# Side-chain swaps in a minibinder against SecD

The target is preprotein translocase subunit SecD from Acetobacter indonesiensis, possibly a single domain of it.

Target sequence: MLQDDQNQLEINGTFYRKGTIAAFLRNAHFWCQDTVPPDQKQALTQTLQELTPALATLGVFDVFEIRDERLRALVSKVINQGAEPV

Starting binder, 86 residues: SEALLRMLAKIILQLILDQPQVLEDMVGSVSTPKEAKEDLKHIQAIKEGHYTKEAIKGVIEIITKVLKKVFGKGAEEFREAMLALV

Co-folded model of the target and the binder:
Amino acid sequence: MLQDDQNQLEINGTFYRKGTIAAFLRNAHFWCQDTVPPDQKQALTQTLQELTPALATLGVFDVFEIRDERLRALVSKVINQGAEPV
Amino acid sequence: SEALLRMLAKIILQLILDQPQVLEDMVGSVSTPKEAKEDLKHIQAIKEGHYTKEAIKGVIEIITKVLKKVFGKGAEEFREAMLALV
């Protein structure tokens, strides 16, 4: 199986899926297109929200600024909520 | 920080060189038709295991085009960090 060993990357002692950064870039690319159907955009939104904490931990958003203001707001909301779970 | 930028450059470049097909889906939306011909040649070389400096630098340019579409800041510094690994 290629699930656990082949698809993970260790960064600063933390394991991430190799595809996490690529998935974010791909989902963000499509999410920002104005022609995305609403149900597809909802799925992209959920995926982006799920990927954001890992990328934030890596420092991606300290190095880059998201171009699209709406996507930037979505990501910032998730980051600000990252320490909230009761 | 510069150490964070270098770490992210290594992570993304390694991921793309390991799975160059990820870039193929986005070439048409980030490249002109003329650029796409060269981009696909570089991607194909990496898929065949030909990790020449020319092919790797070509892939770095594709990654940079994707980053510039999603991120407004950081793409040029990131490009330089990836090139430093070659």

The target's site includes a helical face running from Ile21 to His29, the loop before it, and a stretch from Leu58 to Arg67. All structures and outcomes here are model predictions, untested by experiment.

## Variant 1: A75V

Binder Ala75, in helix 5, only grazes target Phe64. With valine, predicted affinity is higher, and this variant becomes the running best. Val75 packs against Phe64, probably filling space that alanine leaves open.

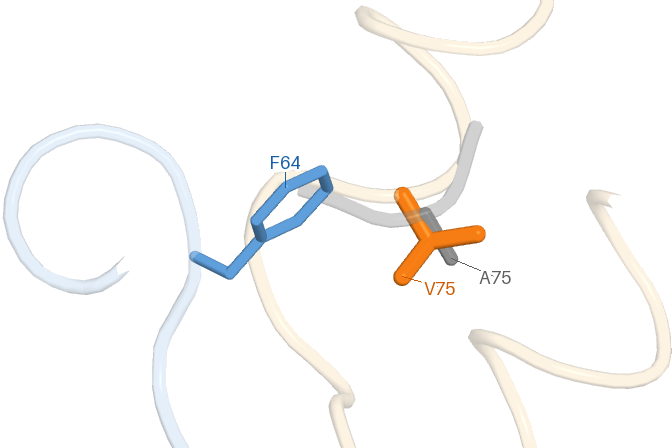
A75V beside target Phe64, with the old side chain gray, the new one orange and target residues blue. In every panel, a dashed line is a polar contact in that particular model; the discussion ignores those that don't recur across predictions.

## Variant 2: L8I

Binder Leu8, in helix 1, rests on target Leu58 and Val63. Predicted binding is weaker, so leucine stays. Ile8 keeps Val63 but trades Leu58 for Val60, and its branching near the backbone may fit this patch less well.

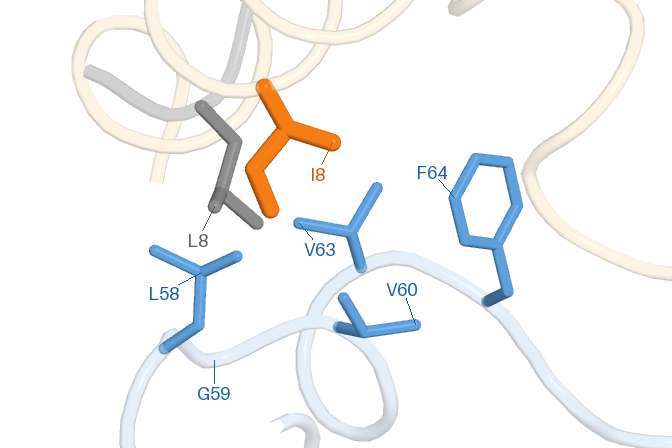
L8I with target Leu58, Val60 and Val63.

## Variant 3: L4F

Binder Leu4, in helix 1, lies against target Gly59 and Val63. The swap is predicted to be damaging and is dropped. Phe4 adds target Leu58, but helix 4 loses packing on target Leu25 and Phe64, suggesting that the ring shifts the binder.

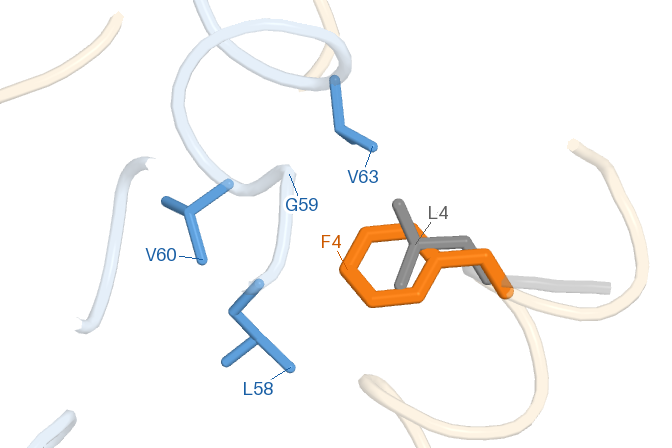
L4F near target Leu58, Gly59 and Val63, with the old binder overlaid on the new pose.

## Variant 4: Q19N

Binder loop residue Gln19 brushes target Lys18. Predicted affinity is essentially unchanged, and the running best stands. Asn19 makes no lasting contact, so the original touch probably matters little.

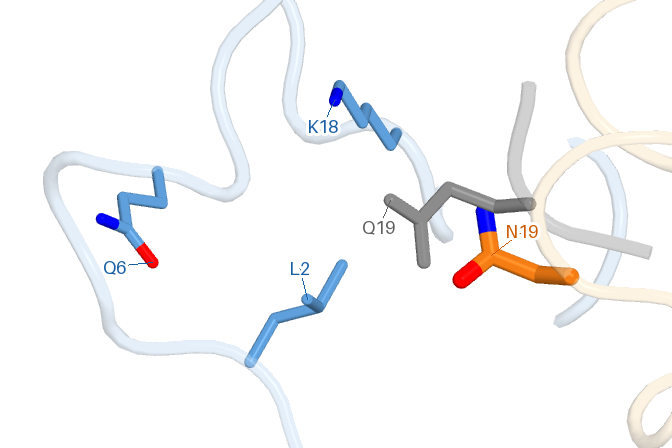
Q19N with target Leu2, Gln6 and Lys18.

## Variant 5: V66W and F78W

Binder Val66 (helix 4) touches target Leu25, and binder Phe78 (helix 5) touches target Phe64. The pair is predicted to be tolerated, without gain, and is not kept. Trp66 spans target Ala22, Leu25 and Arg26, Trp78 stays on Phe64, and binder Leu8 loses target Leu58. Gains and losses may cancel.

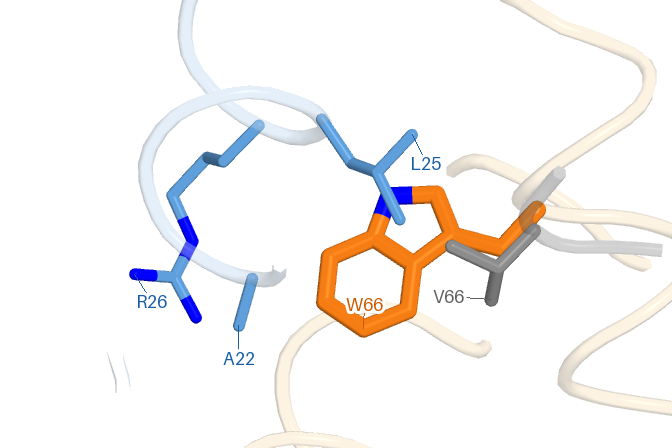
V66W with target Ala22, Leu25 and Arg26.

## Variant 6: K69E

Binder Lys69, in helix 4, leans on target His29. The predicted effect is neutral, so lysine remains. Glu69 also packs against His29, suggesting that charge matters little here.

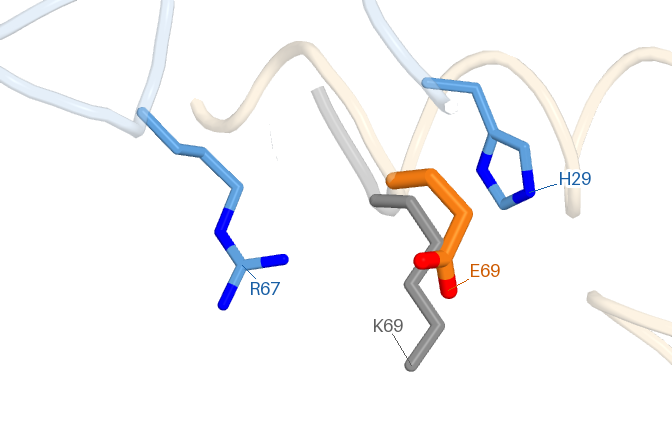
K69E with target His29 and Arg67.

## Variant 7: I12V and K73Y

Binder Ile12 (helix 1) contacts target Ile21, while binder loop residue Lys73 both packs against target Glu65 and shares a backbone hydrogen bond with it. Predicted affinity is lower, and neither swap is kept. Val12 still reaches Ile21, and Tyr73 retains only the hydrogen bond. Helix 4 also loses contacts. Looser packing may be responsible, but neither swap can be singled out.

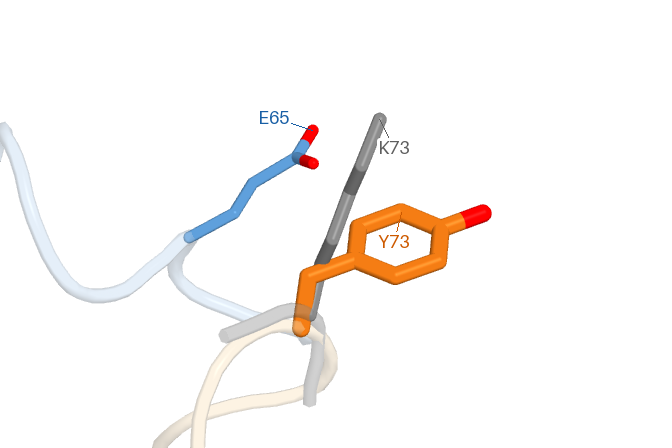
K73Y beside target Glu65.

## Variant 8: F71L

Binder loop residue Phe71 nestles among target Leu25, Val60, Phe61, Phe64, Glu65 and Ile66. Predicted binding is much weaker, so phenylalanine stays. Leu71 reaches only Leu25, Phe64 and Ile66, and binder Leu8, Val66 and Leu67 also lose contacts. Leucine seems too small for this pocket.

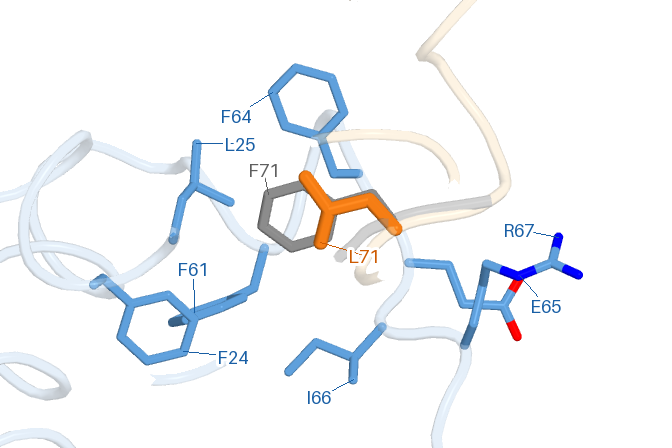
F71L among target Leu25, Phe61, Phe64 and Ile66.

## Variant 9: F71Q

The same binder Phe71, in its largely hydrophobic pocket, now becomes glutamine. The predicted effect is strongly negative, and the swap is discarded. No reliable bound arrangement emerges, so contacts cannot be assigned. A polar amide is plausibly a poor substitute for a buried ring.

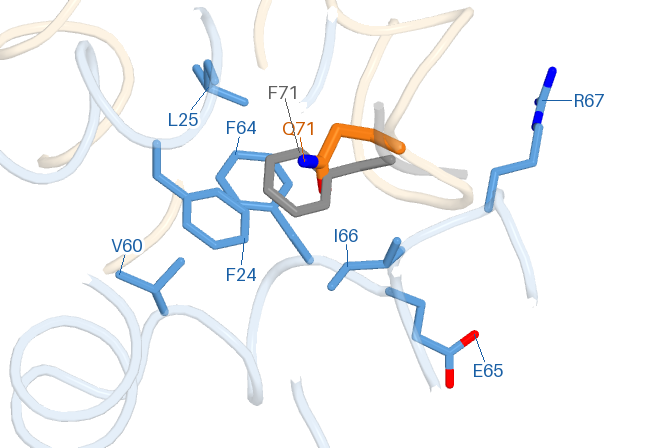
F71Q with target Leu25, Val60, Phe64 and Ile66.

## Variant 10: L15E

Binder Leu15, in helix 1, touches target Leu9 and Lys18. Glutamate is predicted to be advantageous and joins A75V in the running best. Glu15 hydrogen-bonds to target Tyr16 and the backbone of Gly19 and Ala22. Its carboxylate probably suits the start of this target helix, where backbone NH groups lack partners.

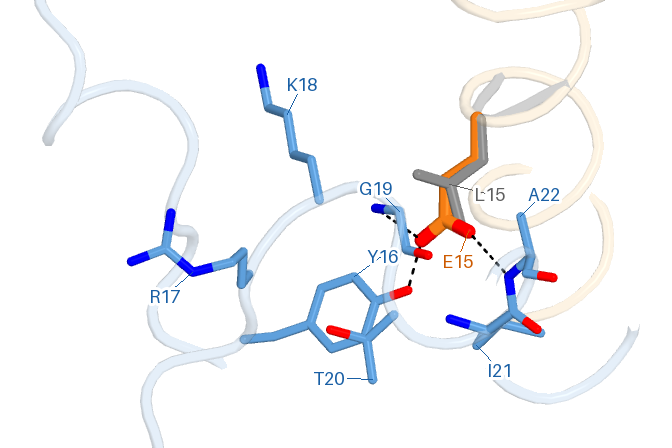
L15E near target Tyr16, Gly19 and Ala22, with the old binder overlaid on the new pose.

## Variant 11: K73I

Binder Lys73 now only skims target Val63, Phe64 and Glu65. Predicted binding is about the same, and lysine is retained. Ile73 packs against Glu65, apparently adding little beside this charged residue.

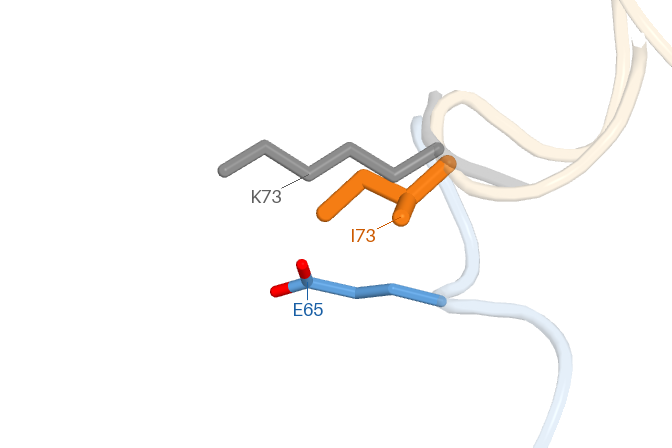
K73I beside target Glu65.

## Variant 12: L4W and I11T

In helix 1, binder Leu4 meets target Gly59 and Val63, and binder Ile11 meets target Tyr16. The predicted effect is negative, so both stay as they are. Trp4 moves to target Asn12 and Leu58, while Thr11 touches target Ile11 and Tyr16. As with L4F, a ring may be too bulky, though threonine could also contribute.

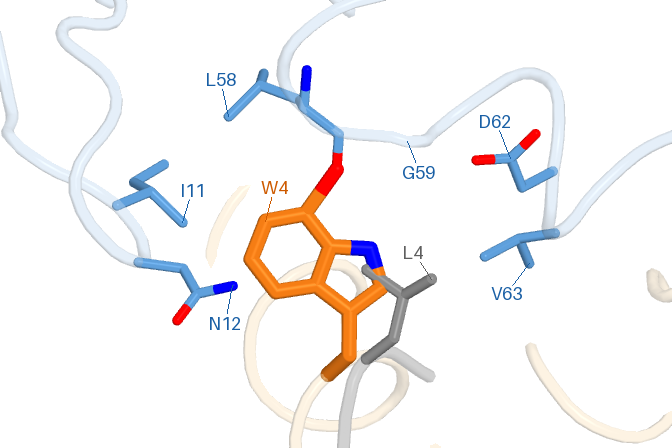
L4W with target Asn12, Leu58, Gly59 and Val63.

## Variant 13: I16F

Binder Ile16, in helix 1, scarcely reaches target Ala22. Predicted binding is stronger, and the swap enters the running best. Phe16 packs against target Ala22 and Leu25, likely bridging a gap to this nonpolar surface. Binder Glu15 shifts its packing from target Tyr16 to Ile21.

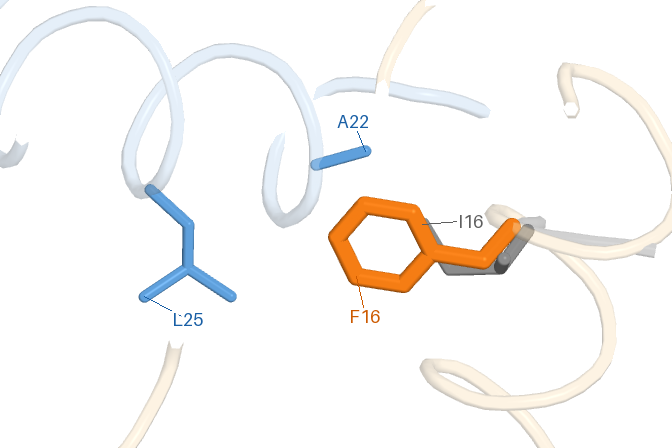
I16F with target Ala22 and Leu25.

## Variant 14: K69Q

Binder Lys69 again rests on target His29. Predicted affinity holds steady, and the swap is not carried forward. Gln69 hydrogen-bonds to His29, perhaps merely replacing bonds to water.

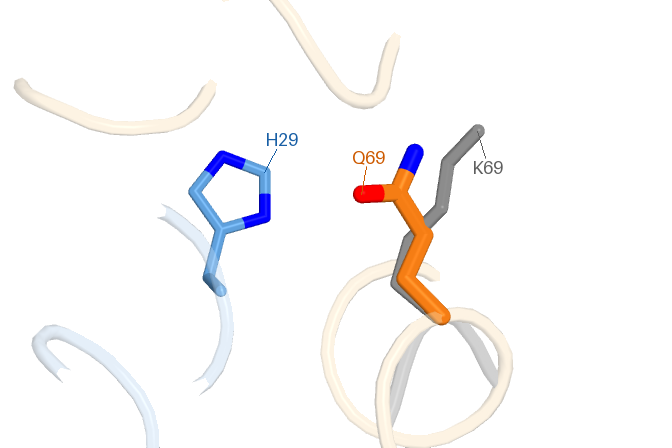
K69Q beside target His29.

## Variant 15: L8M and E15R

Binder Leu8 contacts target Val60 and Val63, while binder Glu15 hydrogen-bonds to target Tyr16 and the backbone of Gly19, Ile21 and Ala22. Predicted affinity is far lower, and the pair is dropped. Met8 adds target Phe64, but Arg15 touches Gly19 and Ala22 without hydrogen bonds. Arginine's inability to accept bonds from backbone NH groups is the likely cause, although the swaps are not separated.

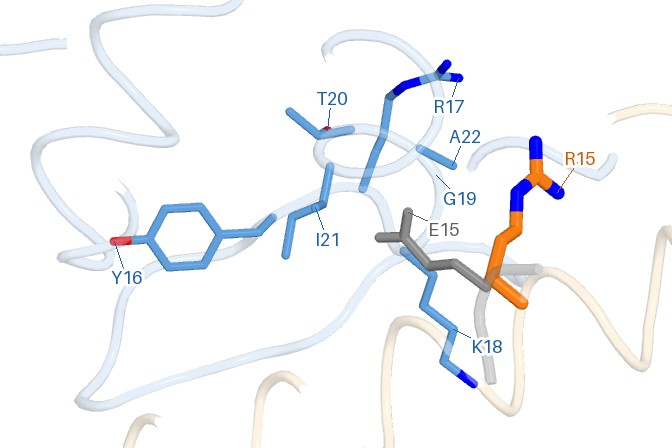
E15R with target Tyr16, Gly19, Ile21 and Ala22.

## Variant 16: K69S and F78A

Binder Lys69 sits against target His29, and binder Phe78 against target Phe64. Together the swaps have a positive predicted effect, and both enter the running best. Ser69 hydrogen-bonds to His29, and Ala78 still touches Phe64. Binder Leu5, Ile11 and Ile12 gain target Val63, Ile21 and Phe64 respectively, while binder Val75 loses Phe64. Smaller side chains may let helix 1 settle closer, but neither swap can take the credit alone.

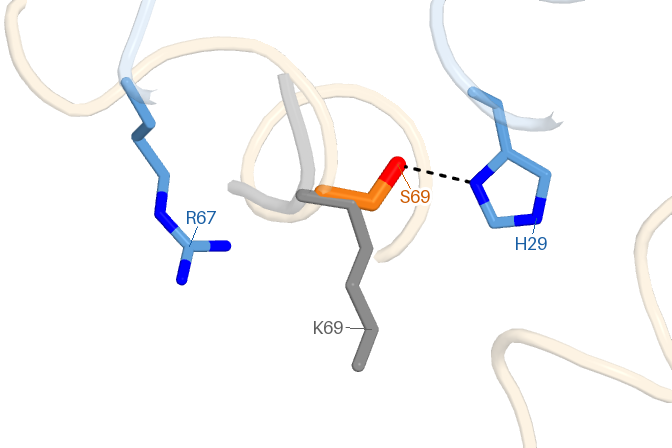
K69S with target His29 and Arg67.

## Variant 17: S29N and V66W

Binder Ser29 (helix 2) hydrogen-bonds to target His29, and binder Val66 lightly touches target Leu25. The pair is predicted to be damaging and is not kept. Asn29 packs against target His29 and Phe30 without that bond. Trp66 contacts target Leu25 and Arg26 and bonds to the Leu25 backbone, while binder Ile11 and Val22 lose contacts. Since V66W is tolerated in variant 5, the lost serine bond may matter, but the surrounding design differs.

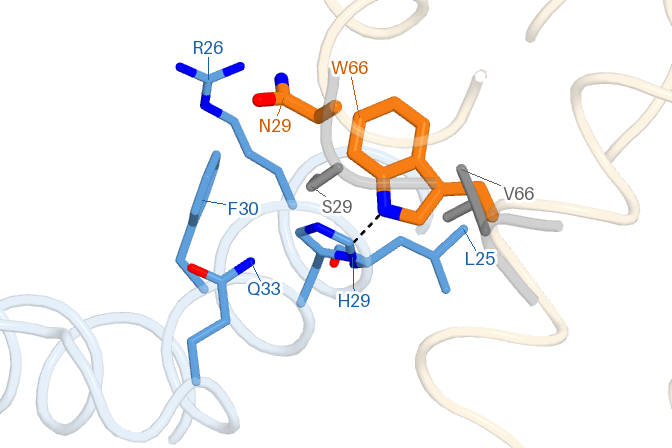
S29N and V66W with target Leu25, Arg26, His29 and Phe30.

## The design with A75V, L15E, I16F, K69S and F78A

Variant 16 is the best overall, with predicted binding far stronger than that of the starting binder.

Final sequence: SEALLRMLAKIILQEFLDQPQVLEDMVGSVSTPKEAKEDLKHIQAIKEGHYTKEAIKGVIEIITKVLKSVFGKGVEEAREAMLALV

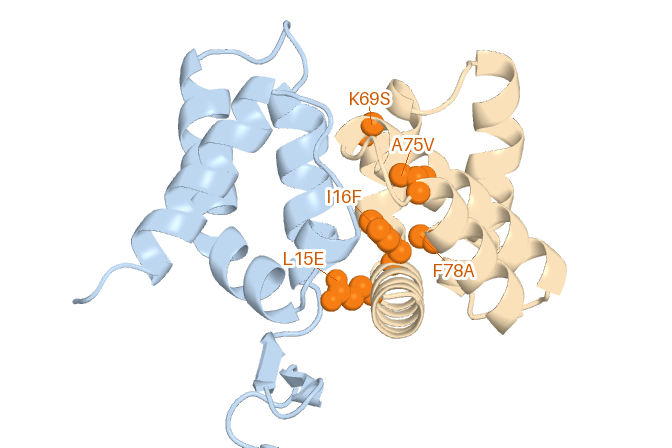
The whole final complex, with the target pale blue, the binder pale orange and side chains that differ from the start as orange spheres.

## What the predictions favor

The predictions favor phenylalanine at binder position 71, set against target Leu25, Phe64 and Ile66 and flanked by backbone hydrogen bonds to target Glu65 and Arg67. In binder helix 1, they favor Glu15 facing the start of the target helix, Phe16 on the nonpolar surface beside it, and leucines at 4 and 8 against target Val63.

Elsewhere on the binder, compact side chains fare well: Val75, Ser69 together with Ala78, and possibly Ser29. Single swaps at 19, 69 and 73 change little. The models disfavor leucine or glutamine at 71, aromatic bulk at 4, isoleucine at 8 and probably arginine at 15. Extra local contact is not enough when it comes at the expense of packing elsewhere.